# Substitutions in a nanobody against CPL3

The target is RNA polymerase II C-terminal domain phosphatase-like 3 (CPL3) from Arabidopsis thaliana.

Target sequence: FASQKLSLVLDIDHTLLNSAKFNEVESRHEEILRKKEEQDREKPYRHLFRFLHMGMWTKLRPGIWNFLEKASKLYELHLYTMGNKLYATEMAKLLDPKGVLFNGRVISKGDDGDPLDGDERVPKSKDLEGVMGMESSVVIIDDSVRVWPQHKMNLIAVERYLYFPCSRRQFGLLGPSLLEL

Starting nanobody, numbered sequentially: EVQLVESGGGLVQPGGSLTLSCAASGFTFSDYWLAWYRQAPGKKRELVAGIYSYGSTVYMDSVKGRFTISRDNAKNSVYLQMNSLRAEDTAVYYCARVESSYGEGFTDYWGQGTLVTVSS

This is the structural model for those sequences.
């Protein structure tokens, strides 16, 4: 009576990590980030990355490595982003450097826009159509309820992970970001 | 207004070469990632190659070593050099702009597409 694993669908941005472009980071914060990144390199599991080729800083949510290890034993893991495949591929490599967690189960919705429809030029929602398995057997972890107009019974909404000041401003939030504390 | 205009498509024999060009206007070109996508008849649109703001490149496995993406920020243009073309490369090719603000990369503007046919 061996059963298949359930599917776990993981959002990327503001759920597992937070990214900011170099030009979205003030000079004073850049200095702090470079020091933190140097210190982070000395730890067994890195959480702060400077991606020169993408022009971005990426900060992983605390506990992510232990979470992914444990979740991979219980679930078939999927990454599902509103971003495009260019971004999704880089983040999948970051989260799965050995290529043993996701096995190509990476869904990038940001490639699915309609070039001729102004209202649908950029996709606005996610669905389970591209996810293998029974819909009742899928768990979704996402910071955004709005992007799941269907499948709300499958959704575990989590608090947004907002490390960079520009990310807090994006969501209209006041007060210091996690980087500033 | 953002515009992306592709050119250079056409009919070519297997093993041949083509260069696609995309002229961009209406935005600060150097701030954005650019990409080429393609859509073959009856298939989903797929990423072919991407180029980041700072010039690093990414390729789909099936085109790696055969295709080269490049950008010229002075001319607001992105190019796709396609060599050793195969029948399965037949598709409409789209130039695309990738927005990388707000912590993710998503494709927000597309060109009209240019048809590449690889046939003997």
């Amino acid at each position: 009576f061996a059963s298949q694993k359930l599917s776990l669908v993981l959002d990327i941005d503001h759920t597992l990590l937070n990214s900011a472009k170099f030009n979205e980071v003030e000079s004073r914060h850049e200095e702090i980030l470079r020091k933190k990144e140097e210190q982070d390199r000395e730890k067994p599991y890195r959480h702060l990355f400077r991606f020169l080729h993408m022009g971005m800083w990426t900060k992983l949510r605390p506990g992510i490595w232990n979470f992914l290890e444990k979740a991979s034993k219980l679930y078939e893991l999927h990454l599902y982003t509103m971003g495009n495949k260019l971004y999704a591929t880089e983040m999948a490599k970051l989260l799965d450097p050995k290529g043993v967690l996701f096995n190509g189960r990476v869904i990038s919705k940001g490639d699915d826009g309609d070039p001729l429809d102004g209202d649908e030029r950029v996709p606005k929602s996610k669905d389970l159509e591209g996810v293998m398995g029974m819909e009742s057997s899928v768990v979704i972890i996402d910071d955004s309820v709005r992007v799941w107009p269907q499948h709300k019974m499958n959704l575990i909404a989590v608090e947004r992970y907002l490390y960079f000041p520009c990310s807090r401003r994006q969501f209209g939030l006041l007060g210091p970001s996690l980087l500033e504390l | 207004e953002v515009q992306l205009v592709e050119s250079g498509g056409g009919l070519v024999q297997p093993g041949g070469s083509l260069t696609l060009s995309c002229a961009a206007s209406g935005f600060t070109f150097s701030d954005y990632w650019l990409a080429w996508y393609r859509q073959a008849p009856g298939k989903k649109r797929e990423l072919v190659a991407g180029i980041y703001s700072y010039g690093s490149t990414v390729y789909m496995d099936s085109v790696k070593g055969r295709f080269t993406i490049s950008r010229d920020n002075a001319k607001n243009s992105v190019y796709l050099q396609m060599n050793s073309l195969r029948a399965e490369d037949t598709a409409v090719y789209y130039c695309a702009r990738v927005e990388s603000s707000y912590g993710e990369g998503f494709t927000d503007y597309w060109g009209q597409g240019t048809l590449v046919t690889v046939s003997s």

Every structure and outcome here is a computational prediction, untested in the laboratory.

## Y54G/S100Y

Q: What happens when the nanobody loses a tyrosine in CDR2 and gains one in CDR3?

A: Predicted affinity falls with Y54G/S100Y. Binder position 54 trades packing against target G55 for a backbone hydrogen bond to target H53. Where S100 only grazes target K21 and M56, Y100 lies against both and reaches S19 and Y87. These richer contacts do not explain the decline. The starting design remains the parent.

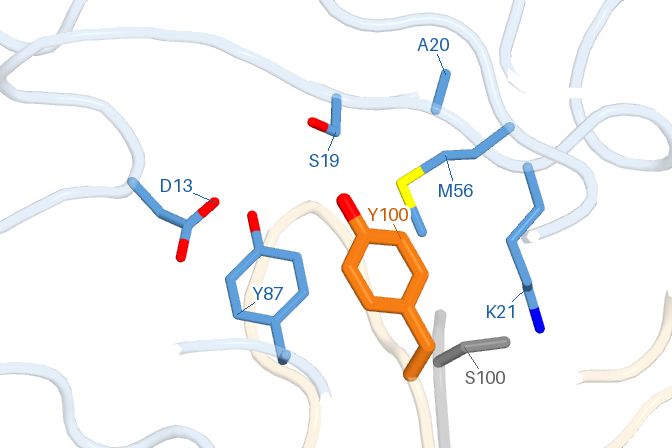
S100Y, with the old side chain gray, the new one orange, and target residues including S19, K21, M56 and Y87 blue. Here and below, any dashes link polar atoms that lie close in one sampled model; the text follows the consensus of the predictions, so the two can differ.

## Y52N/S100E/Y102T/E104F

Q: What if two tyrosines shrink while CDR3 relocates a negative charge?

A: Y52N/S100E/Y102T/E104F is predicted to be severely damaging, and is dropped. The mutant cannot be placed reliably on the target. In the parent, Y52 rests against target H53, M54, L86 and E90, a surface asparagine probably cannot cover, though any of the substitutions could contribute.

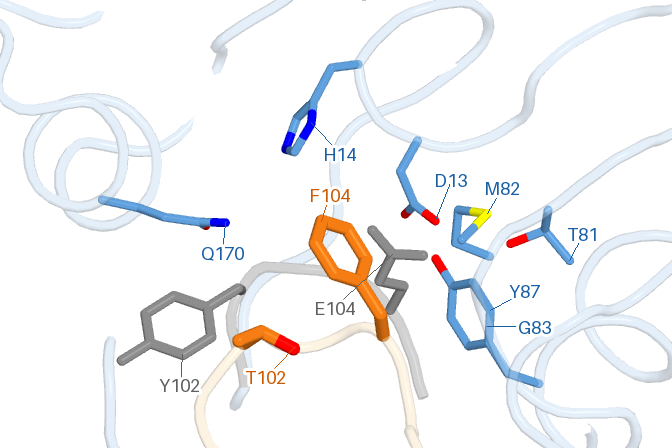
E104F and Y102T, with target residues including D13, Y87 and Q170.

## V58Y/G103S/G105N

Q: How do side chains on two CDR3 glycines fare, alongside a ring at 58?

A: V58Y/G103S/G105N is expected to reduce affinity, so the parent stays. Binder S103 adds hydrogen bonds to target D13 and S19, N105 meets target Y87, and Y58 keeps the contact with target L86. However, binder Y52 loses target E90, and Y102 loses its bond to target E24. The glycines may allow a loop shape that suits the wider interface.

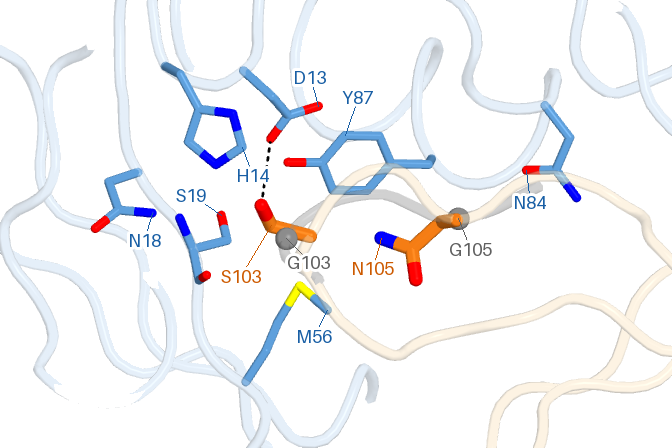
G103S and G105N, with target residues including D13, S19, N84 and Y87.

## Y54G/V58Y/Y102W/F106Y

Q: What comes of combining glycine at 54 with larger side chains elsewhere?

A: Predicted affinity rises sharply with Y54G/V58Y/Y102W/F106Y, which becomes the parent. In CDR2, G54 bonds backbone to backbone with target H53, and neighboring S53 gains a bond to the backbone of target M54. Binder Y58 reaches past target L86 to T89. In CDR3, W102 and Y106 keep their predecessors' contacts.

Glycine's flexibility and tyrosine's reach may seat CDR2 better. Still, each has appeared in a losing mutant, and no substitution is isolated here.

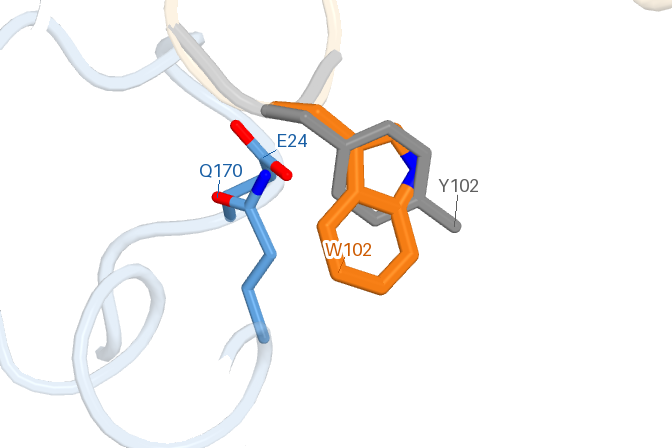
Y102W, with target E24 and Q170.

## D31E/W102Y

Q: Does a longer acid in CDR1 matter when 102 returns to tyrosine?

A: D31E/W102Y is predicted to be harmless but no real gain, leaving the parent in place. Binder E31 keeps the backbone bond to target K21 and adds a hydrogen bond to target N23. Y102 contacts target E24 and Q170 as tryptophan does, suggesting that the larger ring is dispensable.

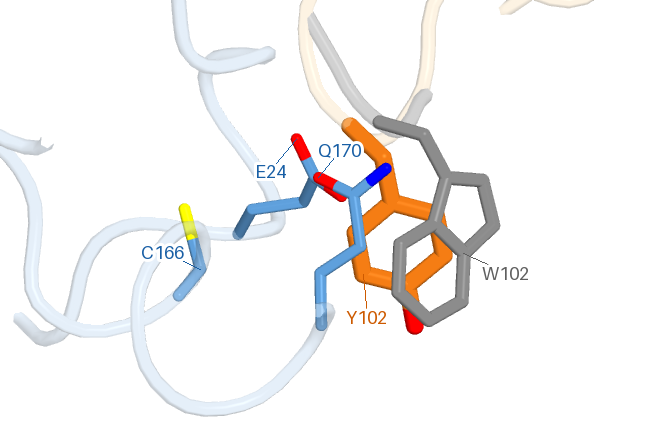
W102Y, with target E24, C166 and Q170.

## S53L/S101N/W102Y/Y109E

Q: Suppose that reversion comes with two serines enlarged and an acid at 109?

A: With S53L/S101N/W102Y/Y109E, predicted affinity falls and the parent is kept. Binder Y109 lies against target R121, whereas E109 hardly reaches it despite the complementary charge. L53 packs against target M54 and bonds to the H53 backbone, but serine's bond to M54 disappears, and binder Y52 loses its packing with target L86 and its bond to E90. A new bond from N101 to target K21 apparently cannot compensate.

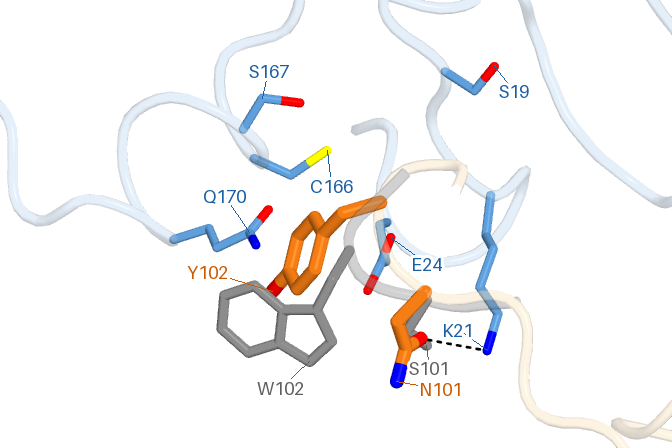
W102Y and S101N, with target residues including K21, E24, C166 and Q170.

## Y52S/E104M/Y109W

Q: What about a small residue at 52, a neutral one at 104 and a bigger ring at 109?

A: Y52S/E104M/Y109W is expected to reduce affinity greatly, and is discarded. No trustworthy complex emerges, so the new contacts are unknown. As in the earlier collapse, binder Y52 and E104 change together. Losing the ring against target M54 and L86 is a plausible cause, but an unproven one.

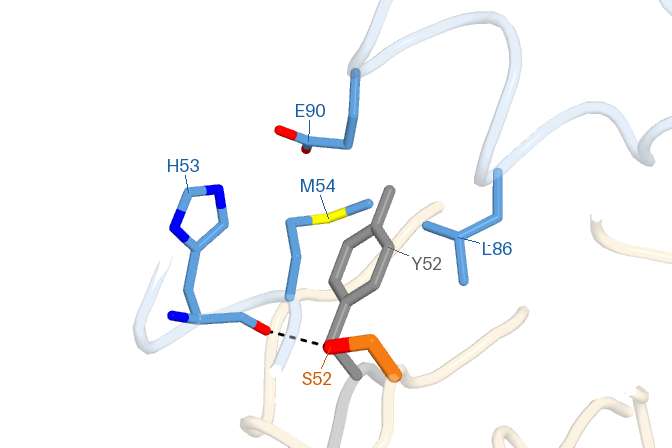
Y52S, with target H53, M54, L86 and E90.

## S53T/W102Y

Q: How does threonine at 53 do with tyrosine at 102?

A: S53T/W102Y leaves predicted affinity about level, and the parent stands. Threonine retains a hydroxyl and, unlike leucine, preserves the bond to the backbone of target M54. Binder Y102 again matches tryptophan's contacts with target E24 and Q170.

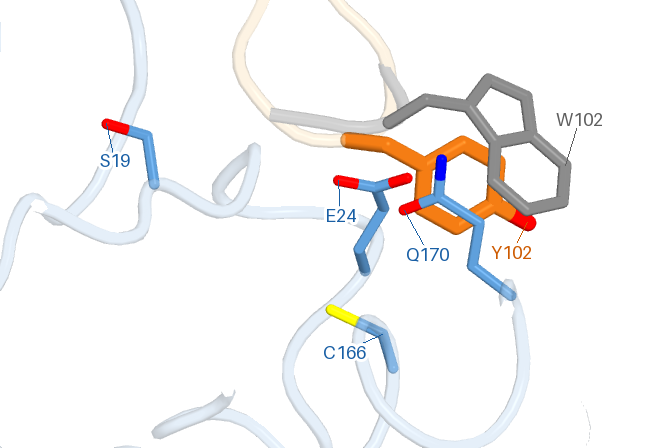
W102Y, with target S19, E24, C166 and Q170.

## S53T/S56D/M60D/W102F

Q: And if that threonine comes with two aspartates and a phenylalanine?

A: S53T/S56D/M60D/W102F is predicted to be slightly advantageous, and takes over as parent. Framework M60 has no stable target contact, while D60 just brushes target K85, perhaps adding weak electrostatic attraction. Binder T53 shifts its bond to the backbone of target H53, and D56 and F102 preserve the existing contacts. The small gain belongs to the combination.

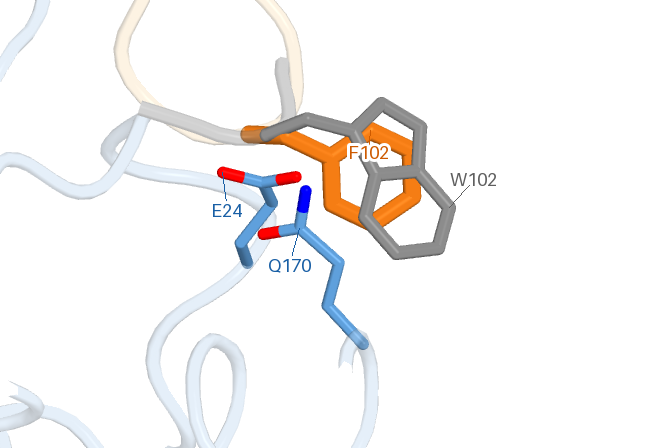
W102F, with target E24 and Q170.

## S101R/E104V/G105Q

Q: Binder E104 sits near the like-charged target D13, so what follows from replacing it and two loop neighbors?

A: S101R/E104V/G105Q is predicted to be harmful, and is not kept. V104 removes that repulsion but gives up glutamate's packing against target D13 and Y87. R101 introduces another like-charge pairing, with target R121. Although Q105 now touches target Y87, binder W33 loses its bond to target M54 and its packing with M56. These costs may outweigh any relief.

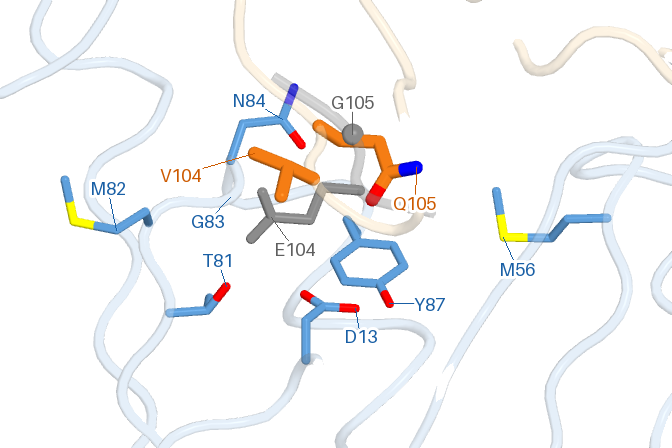
G105Q and E104V, with target residues including D13, N84 and Y87.

## T53S/D56S/S100I/F102Y

Q: What does isoleucine at 100 do when three positions revert to their starting residues?

A: T53S/D56S/S100I/F102Y is expected to enhance affinity slightly, making it the parent. Binder I100 settles against target K21 and M56, which serine only skims. Its hydrocarbon plausibly suits methionine and the aliphatic stem of lysine. The reversions may also matter: S53 regains its bond to target M54, while Y102 keeps target Q170 but loses the backbone bond to E24.

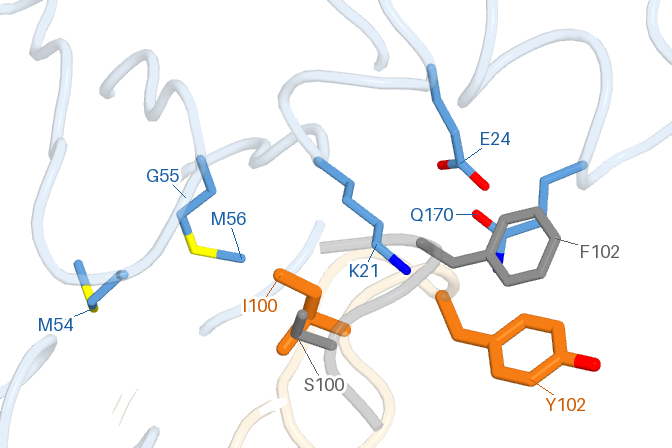
F102Y and S100I, with target residues including K21, E24, M56 and Q170.

## I100T/S101P/Y109V

Q: How does CDR3 respond to threonine, proline and valine?

A: I100T/S101P/Y109V is predicted to be tolerated, without displacing the parent. T100 keeps target K21 but loses M56, P101 gives up serine's bond to target E24, and V109 leaves target R121. The salt bridge from binder E99 to target K21 also goes. New packing may offset this, as binder W33 meets target M56 and Y106 meets target M82 and G83.

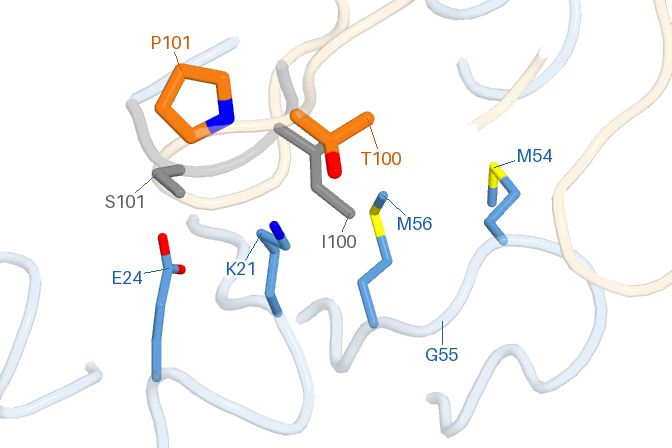
I100T and S101P, with target residues including K21, E24 and M56.

## E99Y/I100T/Y109S

Q: What if threonine at 100 is joined instead by tyrosine at 99 and serine at 109?

A: Predicted affinity falls steeply for E99Y/I100T/Y109S, and the parent is retained. The mutant has no dependable placement. Tyrosine cannot reproduce E99's salt bridge to target K21, but the preceding mutant loses that bridge at no net cost. The bulk of Y99, or the combination itself, may be responsible.

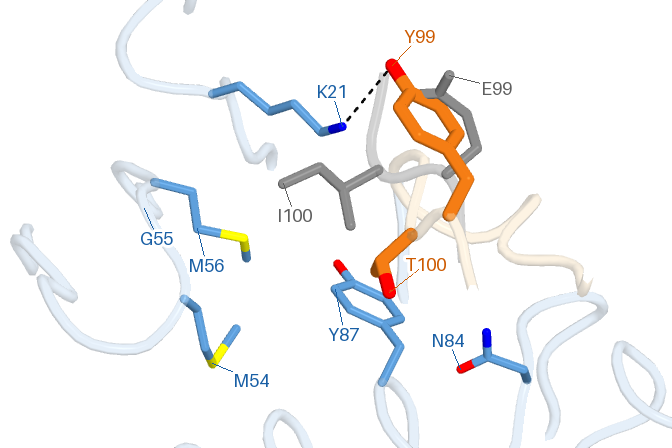
I100T and E99Y, with target residues including K21, M56, N84 and Y87.

## V98N

Q: What is the effect of making position 98 polar?

A: V98N is expected to reduce affinity, so valine stays. Binder V98 lightly touches target N84 and L86, whereas N98 hydrogen-bonds to N84. Meanwhile, binder E99 loses its bridge to target K21, and I100 loses target M56. This single substitution seems to disturb its neighbors by more than the new bond repays.

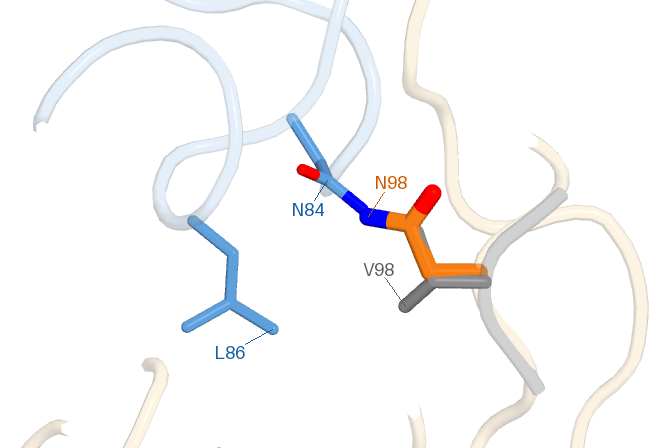
V98N, with target N84 and L86.

## The resulting design

The best design is the parent established by T53S/D56S/S100I/F102Y. Its net change from the start is Y54G/V58Y/M60D/S100I/F106Y, with much higher predicted affinity and a confidently modelled interface.

Final sequence: EVQLVESGGGLVQPGGSLTLSCAASGFTFSDYWLAWYRQAPGKKRELVAGIYSGGSTYYDDSVKGRFTISRDNAKNSVYLQMNSLRAEDTAVYYCARVEISYGEGYTDYWGQGTLVTVSS

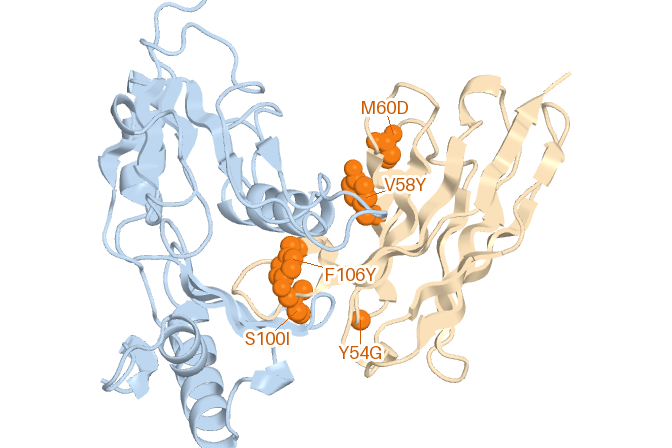
The final complex, with the target pale blue, the binder pale orange, and side chains that differ from the start as orange spheres.

## What CPL3 wants from a binder

The predictions favor aromatic residues at binder 33, 52 and 58 around target L86, with a small hydroxyl residue at 53 and glycine at 54 to meet the backbone of target H53 and M54. Framework Y37, K44, R45 and W110 engage the target stretch from D111 to P115 through polar and packing contacts, although they, like W33, are never varied. Aspartate at 60 may complement target K85.

In CDR3, the favored pattern is valine at 98, glutamate at 99 and 104, isoleucine at 100, glycine at 103 and 105, and a ring at 106 against target V122. Binder G105 and T107 hydrogen-bond to target N84. Tyrosine, phenylalanine and tryptophan all fit at 102 beside target Q170.

The predictions argue most directly against asparagine at 98. Shrinking Y52, replacing E99 or E104, and enlarging G103 or G105 also look risky, though that evidence comes from combined substitutions. Throughout, a new contact needs to be weighed against what neighboring residues lose.